Designing a minibinder against ribosomal silencing factor RsfS

A tryptophan on a β-strand was the landmark of the chosen site on RsfS, a ribosomal silencing factor from an unclassified Bacteroidota bacterium. The binder was a helical protein of 80 residues. All structures and outcomes were computed, and none was checked by experiment.

Target sequence: MAERKAADITVLDLRSADGGVADFFVLATGASDRQIRAVARAVEKHVEETLGEAPWRTEGKEHLQWVVLDYVNVVAHVFSRKKREYYDLERLWGDADIEEVPDEAGAAAVELLQSEGRAAQ

Starting binder: PFAEKGAAKVKEGFERLARASKLPREEAIEVVKEMIEELNEAIEEYEEAVKETGDKELAFELMMLKVLRMLAERMLRRLQ

Folding the sequences together gives this model.
């Protein structure tokens, strides 16, 4: 079953910063509350199906303006367009390596978590 | 002091955290510890305000202050 793609998926590689808050942020945008919910659920589903993991913490599902899915070393953020522009996390960590990534935020999150050696179990 | 703190405080917090992530380890530790103390106090204030008013914007801002605290605590753990 094909999922609708999130817009503007960006990975911030925070590993080059001394004392970073995580290794990576995955940023995505939903055009509506419904799309924000769908993107967040798709990320959760993909990570669970591929790695058997749930987020350590989630926030924002009640408001659907900024949803945070915390996988510890990788933190996914699904924003409305307004919140993404206002908080502008990409600019705040502007010296981080920034990559635009493939179509799905969940696939990006899985790939990053696997690169951290978590799947070695 | 009674001016709105919500979205601006959250935004300033992320800016401060990002700047701290670029500081030498010892300086970053000091900044992040101070941030956490300030966030704990702000969260208590916001929790009371949300409970009394039911204001949905304050509830969103409270949630983001908690995210910011979580990230600050994680950064502190990584620095130590």
């Amino acid at each position: 079953m094909a999922e609708r793609k999130a817009a503007d998926i960006t990975v911030l590689d925070l590993r080059s910063a001394d004392g970073g808050v995580a290794d990576f942020f995955v940023l995505a945008t939903g055009a509506s509350d419904r799309q924000i919910r769908a993107v967040a659920r798709a990320v959760e589903k993909h990570v669970e199906e591929t790695l058997g993991e749930a987020p350590w913490r989630t926030e924002g599902k009640e408001h659907l303006q900024w949803v945070v899915l915390d996988y510890v070393n990788v933190v996914a953020h699904v924003f409305s367009r307004k919140k993404r522009e206002y908080y502008d996390l990409e600019r705040l960590w502007g010296d981080a390596d920034i990559e635009e990534v493939p179509d799905e935020a969940g696939a990006a999150a899985v790939e990053l978590l696997q690169s951290e050696g978590r799947a070695a179990q | 002091p009674f001016a709105e703190k919500g979205a601006a405080k959250v935004k300033e917090g992320f800016e401060r955290l990002a700047r701290a992530s670029k500081l030498p380890r010892e300086e970053a530790i000091e900044v992040v510890k101070e941030m956490i103390e300030e966030l704990n106090e702000a969260i208590e204030e916001y929790e009371e305000a949300v409970k009394e008013t039911g204001d949905k914007e304050l509830a969103f801002e409270l949630m983001m202050l908690k995210v910011l605290r979580m990230l600050a605590e994680r950064m502190l753990r990584r620095l130590q």

That tryptophan, target Trp66, met Phe14 of binder helix 1 and Phe60 and Met64 of helix 3. Each mutant carried swaps in the binder and was compared with the running best, initially the starting design.

1. The pair p.Lys11Leu and p.Leu71Glu underperformed in silico. In helix 1, Lys11 had hydrogen-bonded to the backbone of target Tyr86, while Leu71 in helix 3 had rested on target Val21. The mutant could not be placed reliably on the target, so neither swap could be singled out.

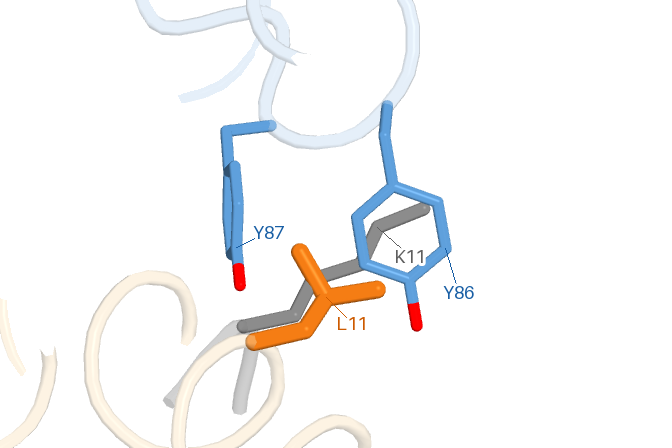
The swap p.Lys11Leu, with the old side chain gray, the new one orange, and target Tyr86 and Tyr87 blue. Each close-up shows one of several predicted models, with close polar atoms joined by dashes; some don't hold up in repeat predictions, and the text doesn't count them.

2. The swap p.Ala59Ser left the prediction essentially unchanged and was not kept. Alanine in helix 3 had only grazed target His63. Serine hydrogen-bonded to it, as did the backbone of binder Phe60, without evident benefit.

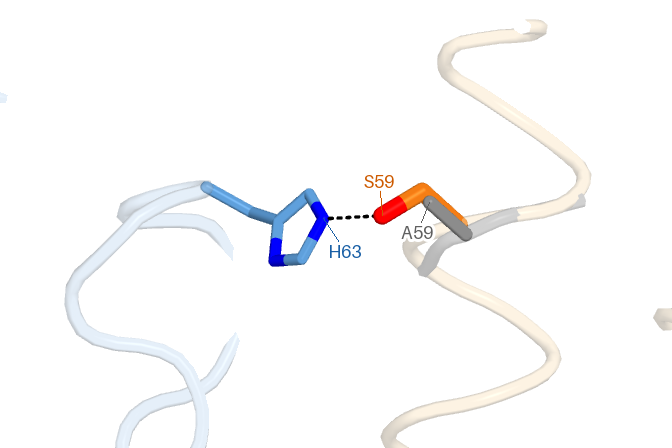
The swap p.Ala59Ser beside target His63.

3. The calculation was indifferent to p.Leu65Met, which was also set aside. Neither side chain at this helix 3 position made lasting contact with the target.

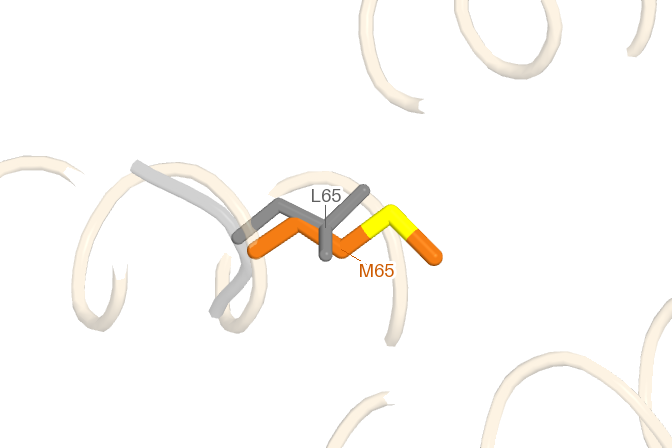
The swap p.Leu65Met, with no target residue near enough to draw.

4. With p.Phe14Ile, the design was predicted to bind more weakly. Phenylalanine had lain against target Trp66 and Leu89, and isoleucine additionally reached Tyr87, Leu92 and Trp93. Touching more residues did not help, perhaps because a branched side chain fitted less well than a flat ring. Binder Phe60 also lost contact with Trp66.

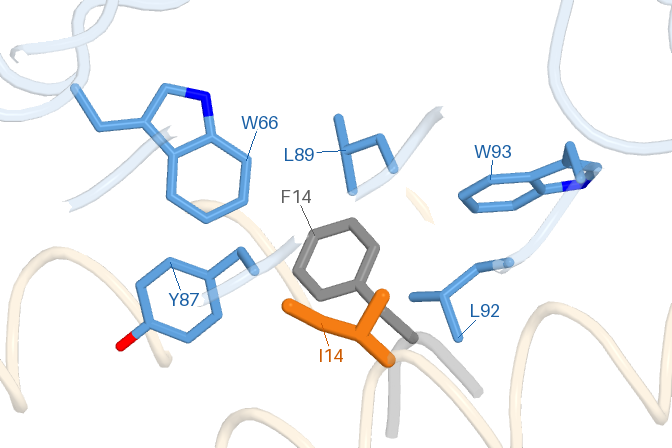
The swap p.Phe14Ile among target Trp66, Tyr87, Leu89, Leu92 and Trp93.

5. The predicted effect of p.Met70Arg was positive, and this mutant became the running best. Methionine in helix 3 had leaned on target Arg57 and Asp70. Arginine lay along target Trp56 and Arg57 and formed salt bridges with Glu59 and Asp70, which probably outweighed repulsion from Arg57.

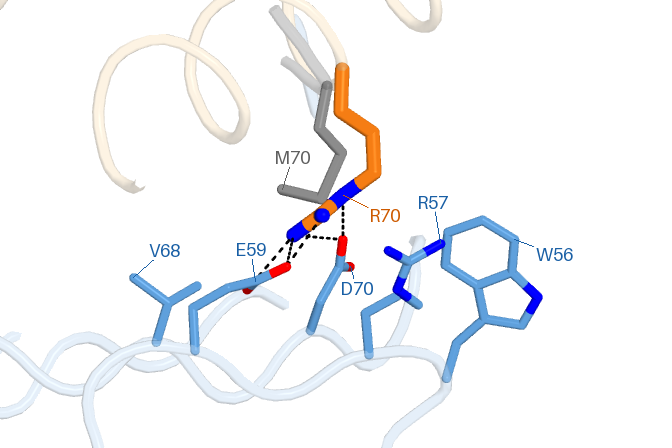
The swap p.Met70Arg near target Trp56, Arg57, Glu59 and Asp70.

6. Together, p.Phe14Tyr and p.Arg78Glu were disfavored by the calculation. Tyrosine kept target Trp66 and Leu89 but lost Trp93, which Phe14 touched in the running best. In helix 3, glutamate gave up arginine's salt bridge to target Asp23 and hydrogen bond to Asn73. Reversing a charge near an aspartate was a plausible cost, although the swaps were not separated.

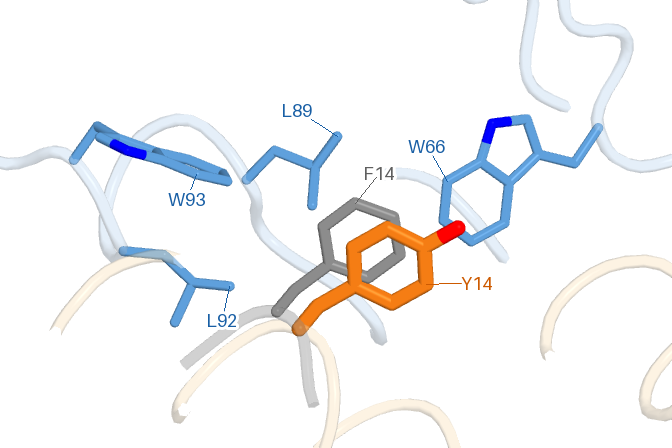
The swap p.Phe14Tyr with target Trp66, Leu89, Leu92 and Trp93.

7. The p.Leu71Asp mutant was predicted to bind far more weakly. Aspartate still touched target Val21, presumably paying heavily to hold a charge against a nonpolar surface. Losses elsewhere included the salt bridge from binder Arg70 to target Glu59.

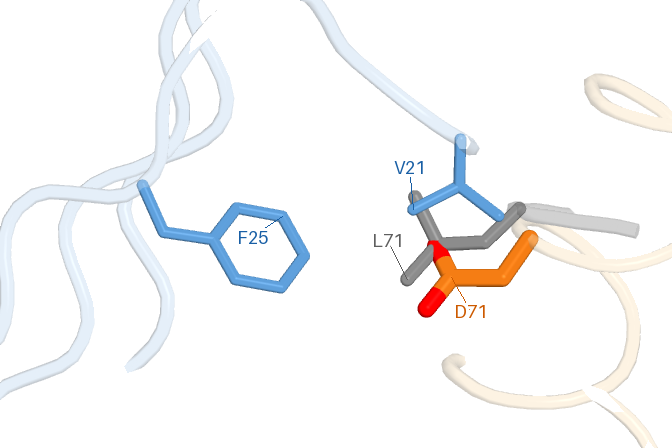
The swap p.Leu71Asp beside target Val21 and Phe25.

8. Combining p.Lys51Ala and p.Leu71Tyr outperformed the running best in silico, and both were carried forward. Where leucine had reached only target Val21, tyrosine also met Phe25 and His77, hydrogen-bonding to the latter. Position 51 in helix 2 had no stable target contact in either form, making the larger ring the likelier, though unproven, cause.

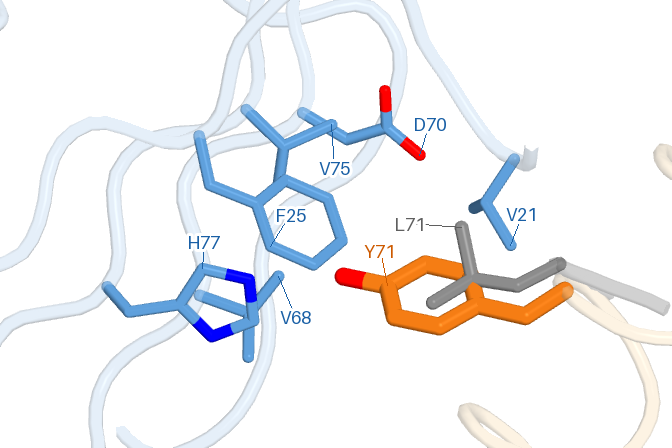
The swap p.Leu71Tyr facing target Val21, Phe25 and His77.

9. The swap p.Arg74Gln had a strongly negative predicted effect. This helix 3 arginine had formed a salt bridge with target Asp70 and a hydrogen bond to the backbone of Val72. Shorter, uncharged glutamine made neither and merely brushed the surface, suggesting that charge and reach mattered here.

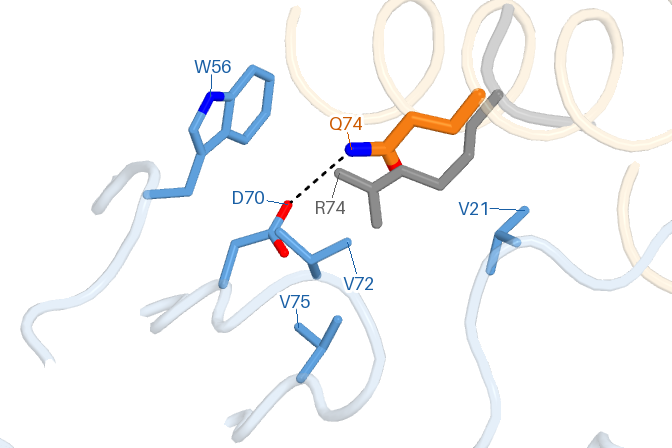
The swap p.Arg74Gln near target Val21, Trp56, Asp70 and Val72.

10. The calculation favored p.Tyr71Phe, giving a new running best. Removing the hydroxyl cost the hydrogen bond to target His77, but the ring stayed against Val21, Phe25 and His77 and added Val75. This largely nonpolar pocket apparently valued close packing above that bond.

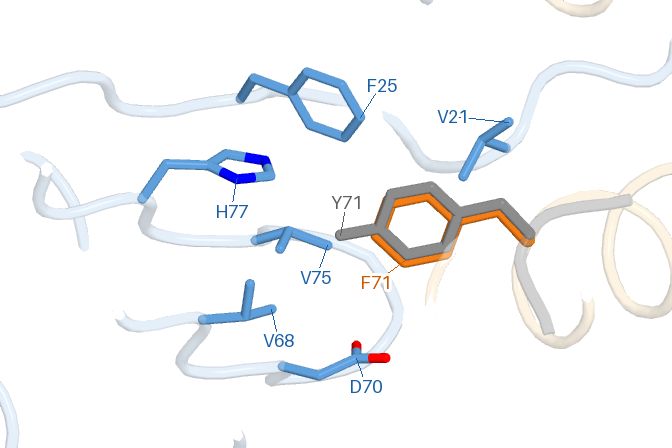
The swap p.Tyr71Phe among target Val21, Phe25, Val75 and His77.

11. A mutant carrying p.Val31Thr and p.Phe71Tyr underperformed in silico. Tyrosine regained its hydrogen bond to target His77 and lost Val75, while position 31 in helix 2 made no persistent target contact. The result mirrored the previous mutant, pointing again to the hydroxyl.

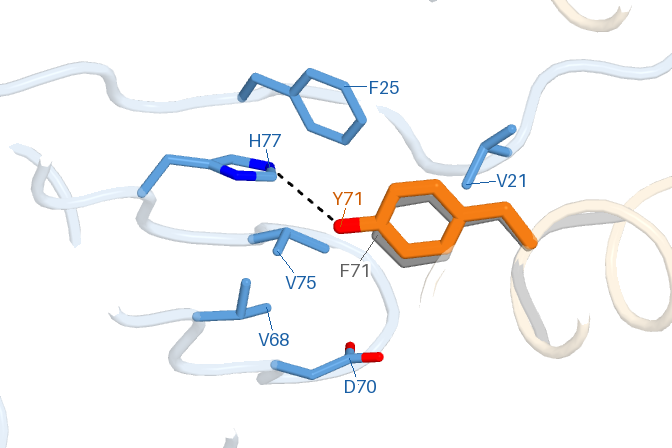
The swap p.Phe71Tyr with target Val21, Phe25, Val75 and His77.

12. Weaker binding was predicted for p.Ser21Thr with p.Glu57Tyr. In helix 1, serine had skimmed target Ala17 and Trp93, and threonine settled against Ala17. In helix 3, tyrosine lost glutamate's salt bridge to target Lys83 and found no replacement. That loss may have mattered, but neither swap was tested alone.

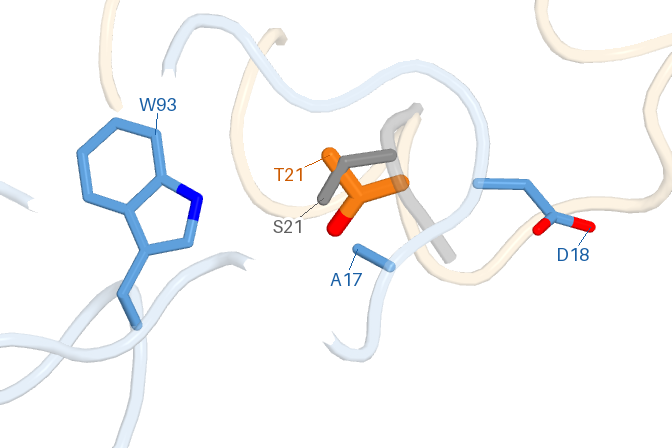
The swap p.Ser21Thr near target Ala17, Asp18 and Trp93.

13. The pair p.Glu15Pro and p.Met64Phe was heavily disfavored by the calculation. Position 15 still touched target Leu92, and phenylalanine added target Tyr87 to the existing Trp66 contact. However, binder Lys11 lost its hydrogen bond to target Tyr86. Proline, which lacks a backbone amide hydrogen, may have distorted helix 1, and the bulkier residue at 64 may also have contributed.

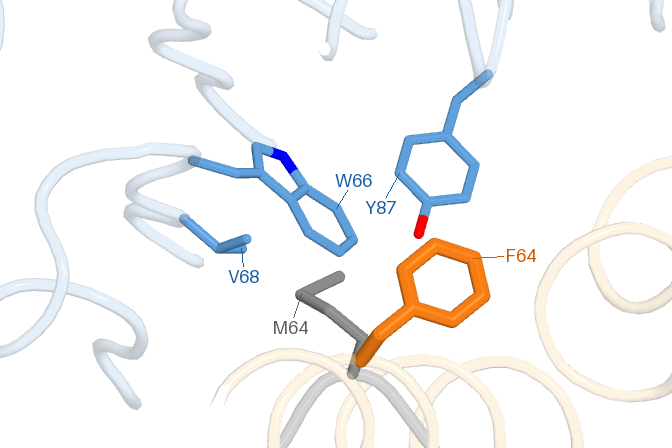
The swap p.Met64Phe beside target Trp66, Val68 and Tyr87.

14. For p.Met64Pro, the predicted effect was negative. Proline retained the contact with target Trp66, but binder Phe60 parted from Trp66 and Lys83, and binder Glu57 lost its salt bridge. A disturbance of helix 3 was a reasonable explanation.

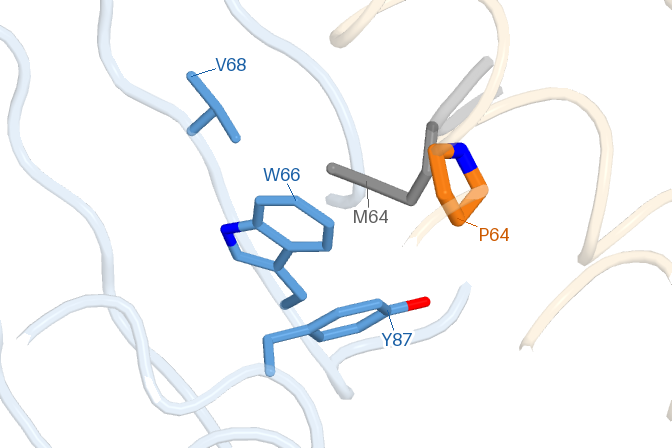
The swap p.Met64Pro beside target Trp66, Val68 and Tyr87.

15. The p.Phe60Trp mutant underperformed in silico. The larger ring kept target His63, Trp66 and Lys83 while trading Gln65 for Tyr87. These similar contacts did not clearly explain the decline.

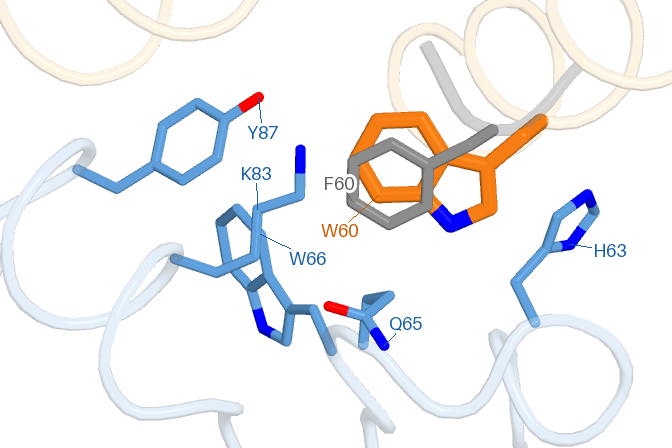
The swap p.Phe60Trp among target His63, Gln65, Trp66, Lys83 and Tyr87.

16. The calculation disfavored p.Met75Leu in helix 3. Both side chains touched target Gly20, but binder Arg78 and Leu79 lost contact with target Gly19. Flexible methionine may have accommodated this loop better than branched leucine.

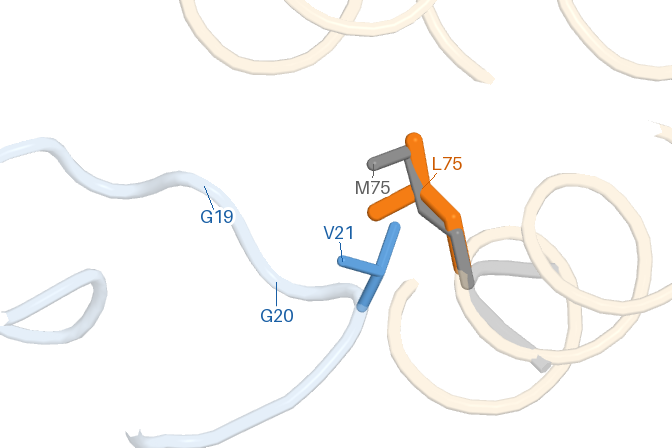
The swap p.Met75Leu against target Gly19, Gly20 and Val21.

17. With p.Phe71Leu, predicted binding weakened. Leucine kept target Val21 but no longer reached Phe25, Val75 or His77, suggesting that a nonpolar side chain also needed enough size to fill the pocket.

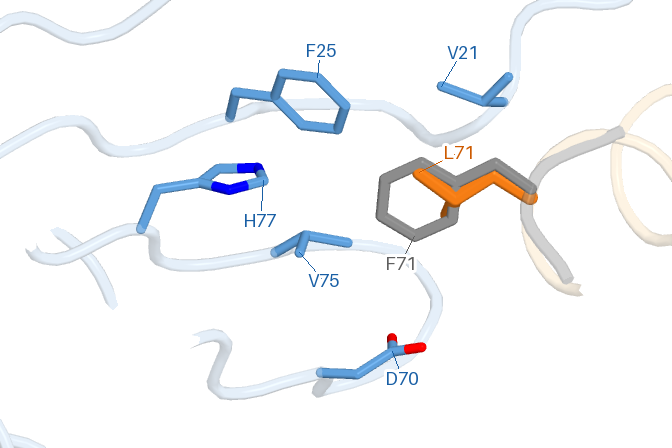
The swap p.Phe71Leu facing target Val21, Phe25, Val75 and His77.

18. The mutant with p.Ala59Ser and p.Met64Ala was predicted to bind more tightly, and both swaps were kept. Ser59 and the Phe60 backbone hydrogen-bonded to target His63, while Ala64 still touched target Trp66. Binder Ala8 gained a backbone hydrogen bond to target Tyr86 and binder Phe14 reached target Trp93, although binder Glu57 lost its salt bridge. Serine alone had been neutral in the starting design, so the smaller residue at 64, alone or with serine, may have let the helices settle better.

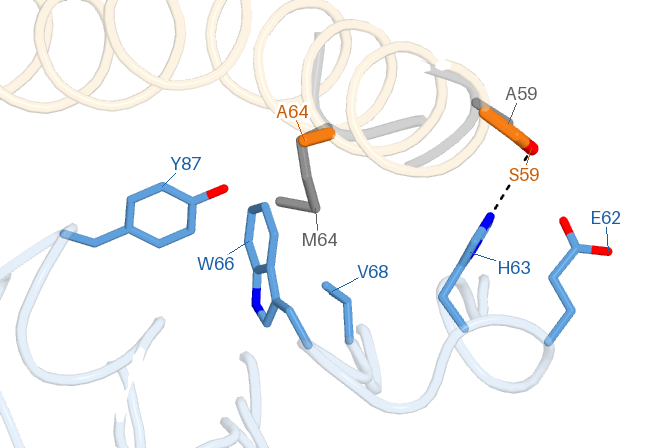
The swaps p.Met64Ala and p.Ala59Ser near target His63, Trp66, Val68 and Tyr87.

This last mutant was the overall best and far outperformed the start in silico, with a confidently predicted interface. It carried p.Lys51Ala, p.Ala59Ser, p.Met64Ala, p.Met70Arg and p.Leu71Phe.

Final binder: PFAEKGAAKVKEGFERLARASKLPREEAIEVVKEMIEELNEAIEEYEEAVAETGDKELSFELMALKVLRRFAERMLRRLQ

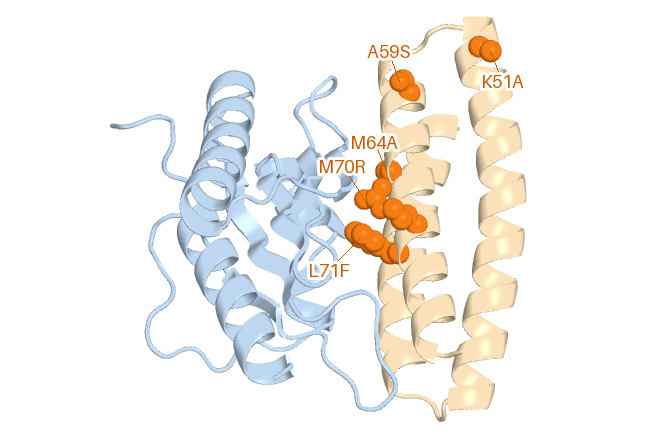
The final complex, with the target pale blue, the binder pale orange and the side chains that differ from the start as orange spheres.

Overall, the predictions favored a binder whose helix 3 carried most of the interface, with arginines at 70, 74 and 78 facing the target's acidic Glu59, Asp70 and Asp23. At binder position 71, they preferred phenylalanine to tyrosine or leucine for the pocket of target Val21, Phe25, Val75 and His77. Around target Trp66, they favored binder Phe14 and Phe60, along with small Ala64 paired with Ser59, while flexible binder Met75 suited the target's glycine-rich loop. They argued against an acid at binder position 71, loss of the arginine at 74, a larger ring at 60, and proline within the contacting helices.